# Computed Substitutions in a Nanobody Against a HEAT Repeat Domain-Containing Protein

The target was a HEAT repeat domain-containing protein from the TACK group; the sequence used may be one domain of it.

Target sequence: MSHVETKIIDEVAKILYENYVKEKSYSIIDRLSRVTNKELAVSALYEALRGIRNEEERAKFKEFIDIITEKLEKNDIYQIKLLALKALSGGG

Starting nanobody (VHH) sequence: EVQLVESGGGLVQTGGSLRLSCTASGSISSFLAMGWYRQVPGTQYELVAGILSGITELYEDSVKGRFTISRDNAKNTLYLQMNSLKPEDTGMYYCAGRSRPSSKRSWGQGTQVTVSS

Co-folded model of the target and the binder:
């Protein structure tokens, strides 16, 4: 059983918004919105990390990936879908 | 561009129910994301509930189990059924959506929900 705090989801969504959605680079957000399991989600998150240049943002995003990898169950993708939705909504 | 109009807000007592409607001027069946947001003046907008890829219903923790989002594609209408309302649910409720990640997000003008003690 795992749950990522709303504060953390909101922070990561803002990072995705600033680095991808705001820059009109959408393929990774679309990929996140379509994942069907944890392994696909983690793979997509590592790809997203590659495009984040700010060191503090990268560190926060990597921390999130670690939480997902450690805490979420194999088929629990709700929090990843919520992340994608929040990133499309301007980080909120 | 698709226009969104909210309705169904009002004054209700704690424990009561309201159903919000969001009618679109065009097709909503292929929207990547649609949802309900709320704001108390002077605060940030918060997501209440959304539908991602037309299928996945997603809820903010504070409303999970009490609110249900749904849509009727034939009527181009998104709904929010709000049950077990609390004073904390008071705010202006907005419908917003986007057909694809690259699309400009459409916003409605809002409908007021006031929950009295």
């Amino acid at each position: 059983m795992s749950h990522v705090e709303t504060k953390i989801i909101d922070e990561v969504a803002k990072i995705l918004y600033e680095n991808y959605v705001k820059e009109k680079s959408y393929s990774i957000i679309d990929r996140l919105s379509r994942v069907t399991n944890k392994e696909l989600a983690v793979s997509a998150l590592y790809e997203a990390l590659r495009g984040i240049r700010n060191e503090e943002e990268r560190a926060k995003f990597k921390e999130f990936i670690d939480i997902i990898t450690e805490k979420l169950e194999k088929n629990d993708i709700y929090q990843i879908k919520l992340l994608a939705l929040k990133a499309l909504s301007g980080g909120g | 561009e698709v226009q969104l109009v909210e309705s169904g807000g009002g004054l209700v007592q704690t424990g009561g129910s309201l159903r919000l409607s969001c009618t679109a001027s065009g097709s909503i069946s292929s929207f990547l994301a649609m949802g309900w947001y709320r704001q108390v003046p002077g605060t940030q907008y918060e997501l209440v509930a959304g539908i991602l890829s037309g299928i996945t219903e997603l809820y903010e923790d504070s409303v999970k189990g009490r609110f249900t989002i749904s849509r009727d594609n034939a009527k181009n209408t998104l709904y929010l059924q709000m049950n077990s309302l609390k004073p904390e649910d008071t705010g202006m409720y907005y419908c917003a959506g986007r057909s694809r990640p690259s699309s400009k997000r459409s916003w409605g003008q809002g409908t007021q929900v006031t929950v009295s003690s």

Residues were numbered sequentially along each chain. Structures and binding changes alike were computed, not measured in the lab, so whether any of these designs really binds is unknown.

The site on the target was mostly helical. It combined a greasy strip (L82, L85, L88) with aromatic Y26 and Y78, basic R34, K81 and K86, acidic D30, and a loop at G91 and G92. In the starting design, binder residues L52 and L58 (CDR2) lay against the strip and K81, and T56 also rested on K81. The backbone of Y59 hydrogen-bonded to Y78. In CDR3, R98 and R105 hydrogen-bonded to the target backbone at L88 and S89, while P101 and S102 touched Y26. From the framework, E60 formed a salt bridge with K86.

Each design below was compared with the current lead, which at the outset was the starting nanobody.

## 1. G50F, E57W and L58F

G50F, E57W, L58F — predicted call: much worse. All three binder positions were in CDR2. G50 had only grazed target L85 and E57 had only grazed Y78, whereas L58 packed against Y78, K81, L82 and L85. With the substitutions in place, the model did not settle on a reliable pose, so no new contacts could be read. Three larger aromatic side chains may have crowded the site, but the set did not show which was responsible. The starting design remained the current lead.

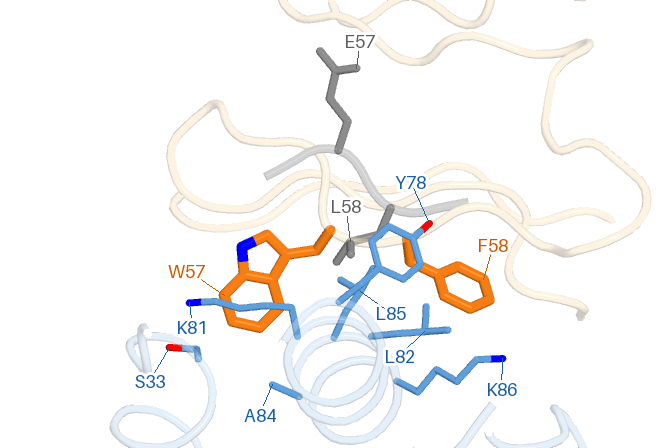
The L58F and E57W substitutions laid onto the starting design's pose, with old side chains in gray, new ones in orange and target residues, including Y78, K81, L82 and L85, in blue. These views use one predicted model apiece and draw its polar contacts as dashes; the discussion ignores those that don't recur across predictions.

## 2. Y59W

The Y59W variant was predicted to bind the target worse. Y59, at the end of CDR2, used its backbone to hydrogen-bond with target Y78. Tryptophan also has a backbone able to make such a bond, yet the predicted placement became unreliable. The bulkier side chain may have disturbed the local fit, though the contacts alone do not establish this. The current lead was unchanged.

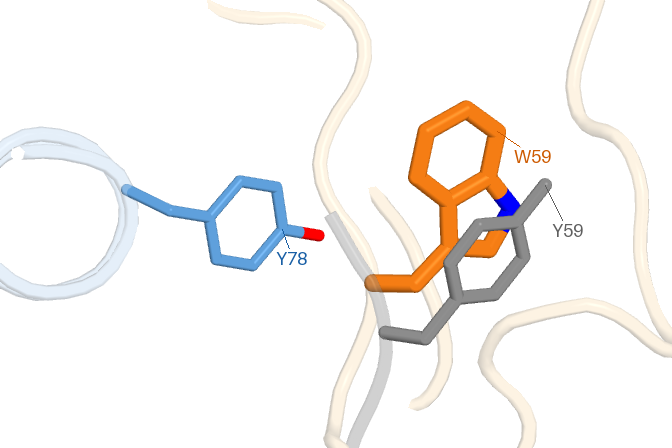
The Y59W substitution in CDR2, beside target residue Y78.

## 3. L58F, R98L and R105L

L58F, R98L and R105L were evaluated together for their effect on binding, and the predicted call was strongly unfavorable. L58 packed on target Y78, K81, L82 and L85. In CDR3, the R98 and R105 side chains hydrogen-bonded to the backbone of L88 and S89. Leucine cannot make side-chain hydrogen bonds, so two polar links were probably given up at once. The new arrangement was too uncertain to interpret, and the three effects could not be separated. The starting design stayed in the lead.

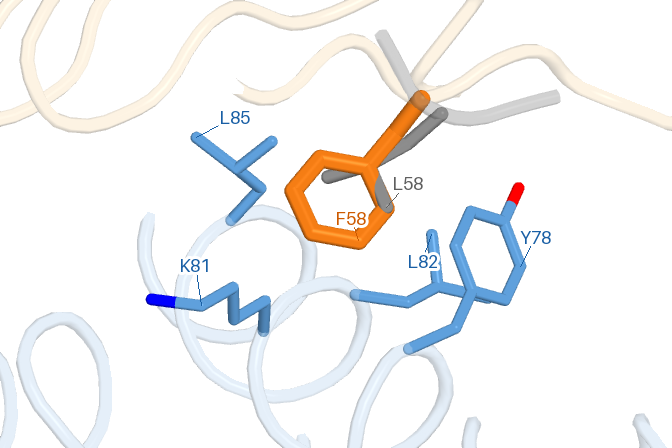
The L58F substitution, with target residues Y78, K81, L82 and L85.

## 4. L52W, P101V and R105Y

The combined L52W, P101V and R105Y change seemed to hurt, with a large predicted loss. L52 had packed on target S33, K81 and L85, P101 on Y26, and R105 on S89, where it also hydrogen-bonded to the backbone. None of these contacts could be traced afterwards, because the model gave no dependable placement. Tryptophan is much larger than leucine and may have been hard to fit at position 52, but the other two changes could equally have contributed. The current lead was retained.

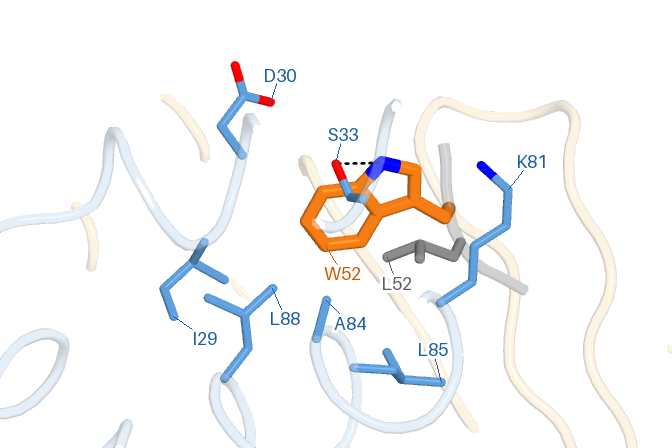
The L52W substitution in CDR2, near target residues S33, K81, L85 and L88.

## 5. R105H

Substitution R105H, standing against the current lead: predicted to outperform it. R105, in CDR3, had packed on target S89 and hydrogen-bonded to its backbone. H105 lost that hydrogen bond but packed on both L88 and S89. A smaller, less strongly charged ring may have suited the greasy surface of L88 better than arginine did. As a single substitution, R105H could be credited with the predicted gain. It was carried forward as the new current lead.

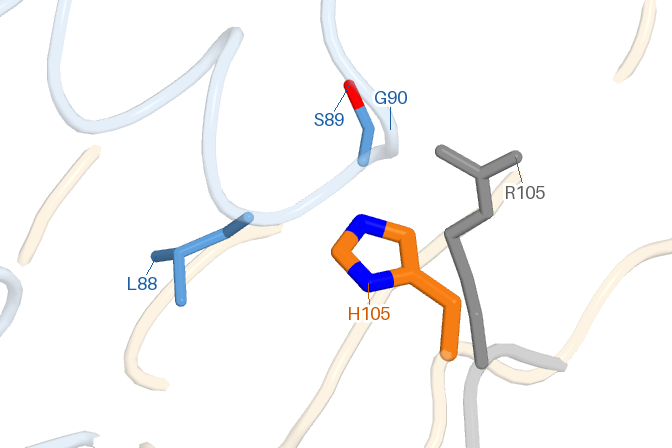
The R105H substitution in CDR3, near target residues L88, S89 and G90.

## 6. K104R

K104R — predicted call: no real difference. K104, in CDR3, had no steady contact with the target, and neither did R104. The substitution also kept the positive charge, so a near-neutral result was consistent with the contacts. K104 was kept, and the R105H design remained the current lead.

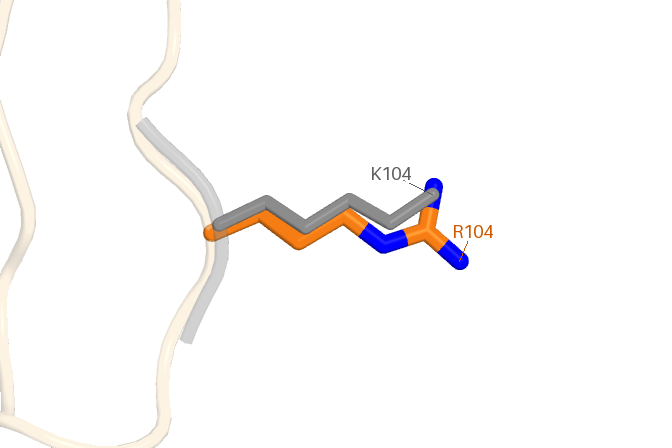
The K104R substitution in CDR3, with no target residue close enough to be drawn.

## 7. T56D, S103G and H105L

The T56D, S103G and H105L variant was predicted to bind the target better. In CDR2, T56 had packed on target K81; D56 kept that contact and added a salt bridge, pairing opposite charges. In CDR3, S103 had made no steady contact and G103 only brushed Y26, while position 105 exchanged packing on L88 and S89 for packing on Y26 and L88.

Neighboring contacts also moved. Y37 now hydrogen-bonded to the backbone of L85 instead of to S89, L47 reached L82, and R98 packed on Y26 but lost its hydrogen bond to the L88 backbone. L32 no longer packed on L88. The new salt bridge was a plausible contributor, but the gain belonged to the set. All three substitutions were carried into the new current lead.

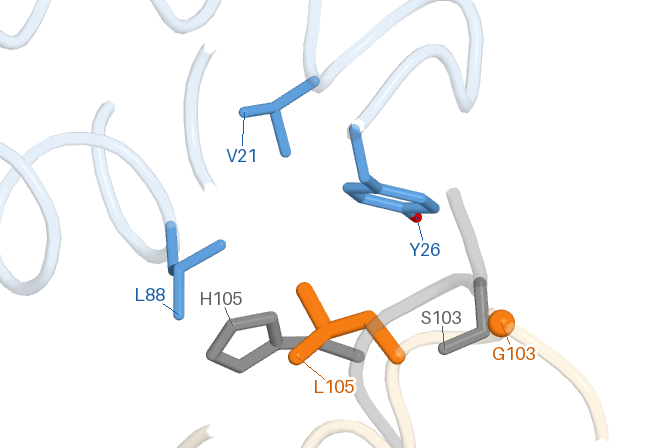
The H105L and S103G substitutions, with the old binder laid onto the new pose near target residues V21, Y26 and L88.

## 8. K104R

K104R was evaluated again, now on the updated lead, and the predicted call was neutral. K104 made only slight contact with target Y26. R104 instead sat near K24, a residue of like charge. Any mild repulsion there was apparently too small to alter the predicted ranking. The substitution was not carried forward.

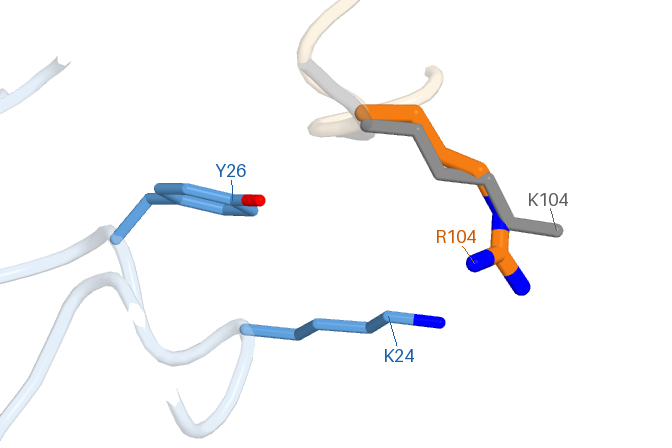
The K104R substitution on the updated lead, near target residues K24 and Y26.

## 9. L32I, S99D and P101R

The combined L32I, S99D and P101R change seemed to help, with a plain predicted gain. In CDR1, both L32 and I32 packed on target D30. In CDR3, positions 99 and 101 had no steady target contact before or after. The only listed gain was elsewhere: framework Y37 now packed on L85. That extra contact may have contributed, but the contacts do not fully explain the result or show which substitution mattered. All three were carried forward in the new current lead.

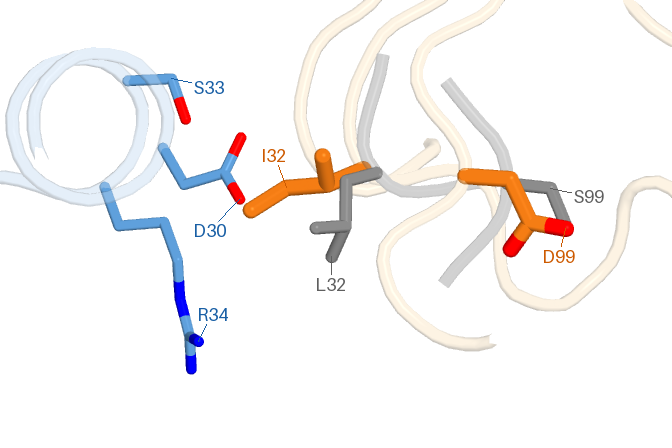
The L32I and S99D substitutions, near target residues D30, S33 and R34.

## 10. I32K, G50Y and R98Y

Substitution set I32K, G50Y, R98Y, standing against the current lead: predicted to underperform it by a wide margin. I32 had packed on target D30, G50 had lightly touched L85, and R98 had packed on Y26 while forming a salt bridge with D30. The altered binder had no trustworthy predicted placement. Tyrosine cannot supply arginine's positive charge, so the link from R98 to D30 was probably lost, although the bulk added at position 50 may also have mattered. The current lead did not change.

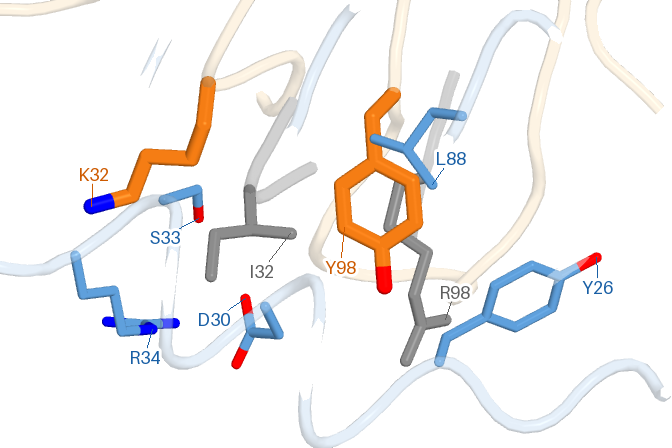
The R98Y and I32K substitutions, near target residues Y26, D30 and R34.

## 11. D56T

D56T — predicted call: much worse. D56 had formed a salt bridge with target K81; T56 made only slight contact with S33 and K81. The binder also shifted. I32 moved from D30 to L88, A33 gained packing on L88, and Y37 exchanged its contacts with L85 for a hydrogen bond to S89. Threonine has no charge to pair with K81, which probably weakened the anchoring here. D56 was kept in the current lead.

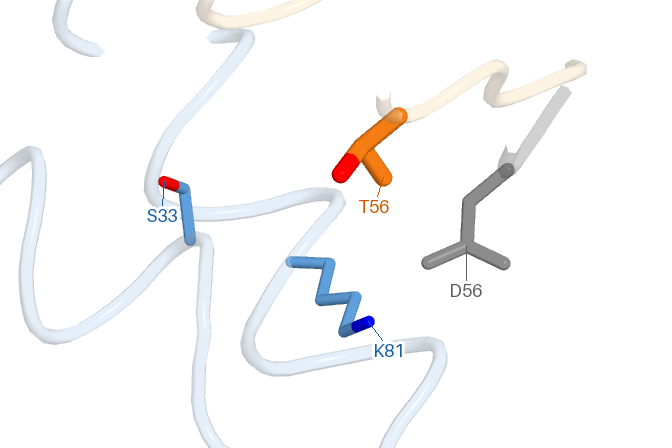
The D56T substitution in CDR2, near target residues S33 and K81.

## 12. G50F

The G50F variant was predicted to bind the target far worse. G50 had just touched target L85. Once phenylalanine replaced it, no reliable pose emerged. Glycine has no side chain beyond a hydrogen, so a large ring probably could not be accommodated at this point. Tested alone here, the substitution itself accounted for the predicted loss. The current lead kept G50.

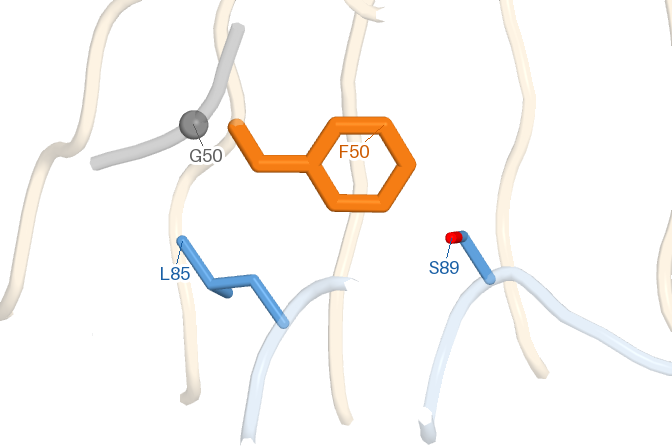
The G50F substitution in CDR2, near target residues L85 and S89.

## 13. L52R, D56Y and G103Q

L52R, D56Y and G103Q were evaluated together, and the predicted call was strongly unfavorable. L52 had packed on target S33, K81 and L85, D56 had paired with K81, and G103 had lightly touched Y26. The model could not place the new side chains with confidence. The set removed the negative charge facing K81 and put a positive one at position 52, a likely mismatch beside that lysine, though the individual contributions remained unresolved. The current lead stood.

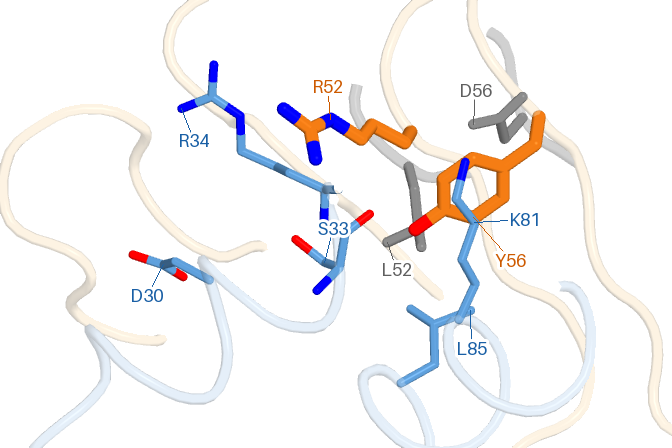
The L52R and D56Y substitutions laid onto the earlier design's pose, near target residues S33, K81 and L85.

## 14. L52Y

The L52Y change seemed to hurt, and the predicted loss was large. L52 had packed on target S33, K81 and L85. Y52 packed on D30, S33 and L88 and formed hydrogen bonds with D30, including one to its backbone. The binder shifted, however, and Y37 lost its contacts with L85. The larger, more polar side chain probably did not suit the space leucine had filled, and the added hydrogen bonds did not compensate in the prediction. L52 was retained.

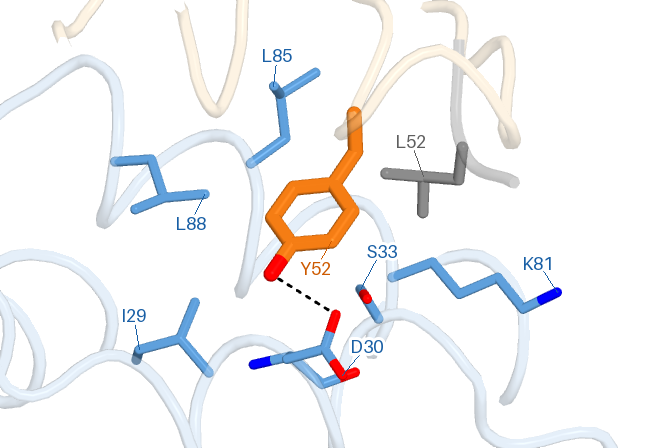
The L52Y substitution in CDR2, near target residues D30, S33, K81, L85 and L88.

## 15. L52I, E57D and L58I

Substitution set L52I, E57D, L58I, standing against the current lead: predicted to underperform it by a wide margin. I52 moved from target S33, K81 and L85 to A84, L85 and L88. E57 had only grazed Y78, and D57 made no steady contact. I58 preserved the packing of L58 on Y78, K81, L82 and L85. The whole binder nevertheless shifted, with Y37 again losing L85. Isoleucine is as greasy as leucine but branched differently, so shape may have mattered at position 52; the set did not isolate it. The current lead was unchanged.

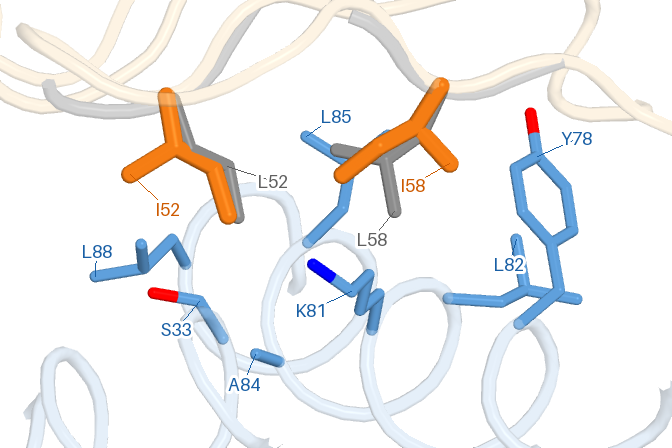
The L52I and L58I substitutions, with the old binder laid onto the new pose near target residues Y78, K81, L82, L85 and L88.

## 16. L52F

L52F — predicted call: much worse. F52 kept contact with target S33 and L85 and added D30 and L88, but lost K81. The pose moved, I32 lost D30, and Y37 gave up L85 for a hydrogen bond to S89. R98 gained packing on Y17. Phenylalanine is greasy, so its greater size was the likelier problem. L52 remained in the current lead.

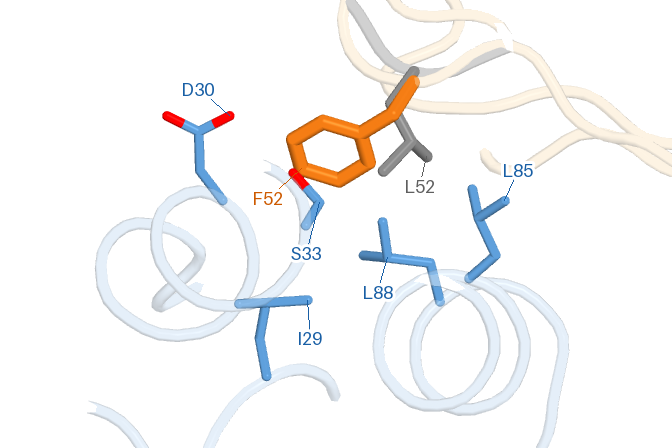
The L52F substitution, with the old binder laid onto the new pose near target residues D30, S33, L85 and L88.

## 17. M34I, I55V and D56S

The M34I, I55V and D56S variant was predicted to bind the target far worse. M34 had barely met target L85 and I34 made no steady contact; position 55 had none before or after. D56 lost its salt bridge with K81, leaving S56 with slight contact to S33 and K81. The pose shifted, moving I32 from D30 to Y26 and L88. Loss of the negative charge was the likeliest cause, although three substitutions were made together. The current lead was kept.

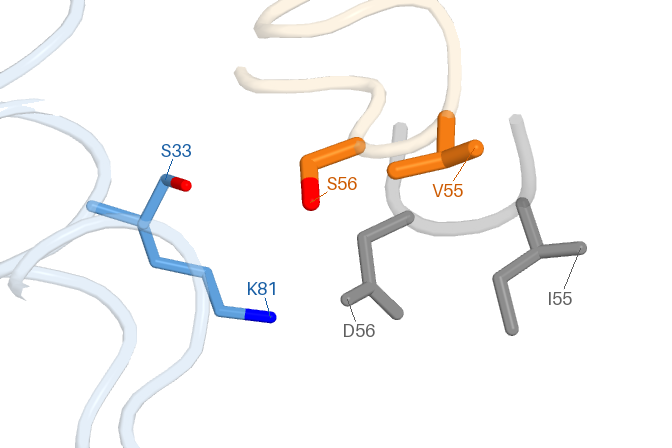
The D56S and I55V substitutions in CDR2, near target residues S33 and K81.

## 18. R100Y

R100Y was evaluated for its effect on binding, and the predicted call was neutral. R100, in CDR3, had sat near target R34, a residue of like charge. Y100 removed that charge and lightly touched D30, while D56 gained packing on K81. These changes might have been expected to help, and the contacts do not explain why they made no real difference. R100 was kept.

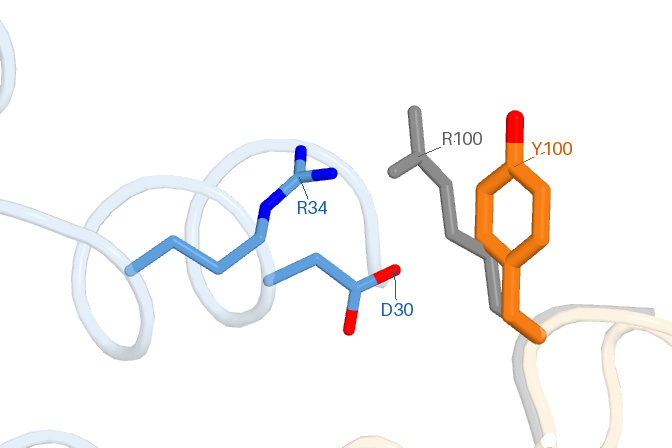
The R100Y substitution in CDR3, near target residues D30 and R34.

## Final design and what this target favors

The overall best was the design carrying L32I, T56D, S99D, P101R, S103G and R105L relative to the start. It was predicted to bind far better than the starting nanobody, with a confident modelled interface.

Final sequence: EVQLVESGGGLVQTGGSLRLSCTASGSISSFIAMGWYRQVPGTQYELVAGILSGIDELYEDSVKGRFTISRDNAKNTLYLQMNSLKPEDTGMYYCAGRDRRSGKLSWGQGTQVTVSS

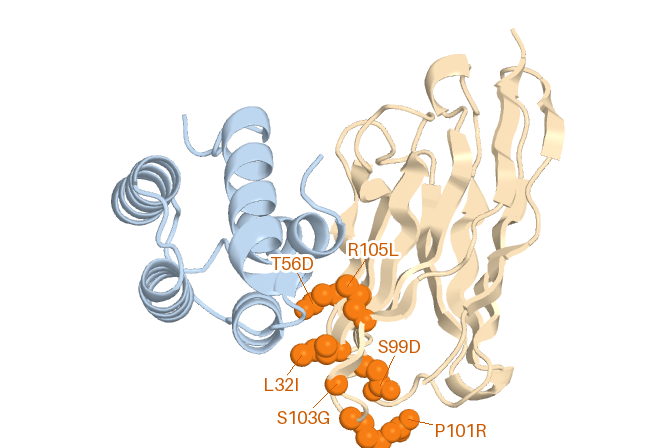
The whole final complex, with the target in pale blue, the binder in pale orange and the side chains that differ from the start as orange spheres.

The predictions favored a CDR2 that joined a greasy contact to a negative charge. Position 56 called for aspartate opposite target K81: threonine alone was much worse, and serine and tyrosine appeared only in losing sets. Position 52 called for leucine against S33, K81 and L85. Tyrosine and phenylalanine each failed alone, while tryptophan, arginine and isoleucine failed in combinations. Position 50 favored glycine, since phenylalanine alone was much worse. Y59 was also best left in place, as tryptophan was worse.

Other lessons were less certain. L58 covered Y78, K81, L82 and L85, but its replacements were tested only within losing sets. R98 met Y26 and D30 in the final design, and its replacements likewise came only in company. At position 105, histidine alone improved on arginine; leucine followed in a winning set and packed on Y26 and L88, so a less charged side chain seems suitable there. Leucine and tyrosine at that position had also appeared in losing sets, so context may matter. The gains that came with I32, D99, R101 and G103 were shared and cannot be assigned individually.

K104R and R100Y changed little, which suggests tolerance at those positions. Framework residues Y37, L47, E60 and W107 also contributed to the final interface but were never varied. For a new binder at this site, the predictions favor compact, greasy side chains over L82, L85 and L88 and an acidic partner for K81. They advise against bulk at position 50, replacement of L52, and loss of the charge at position 56.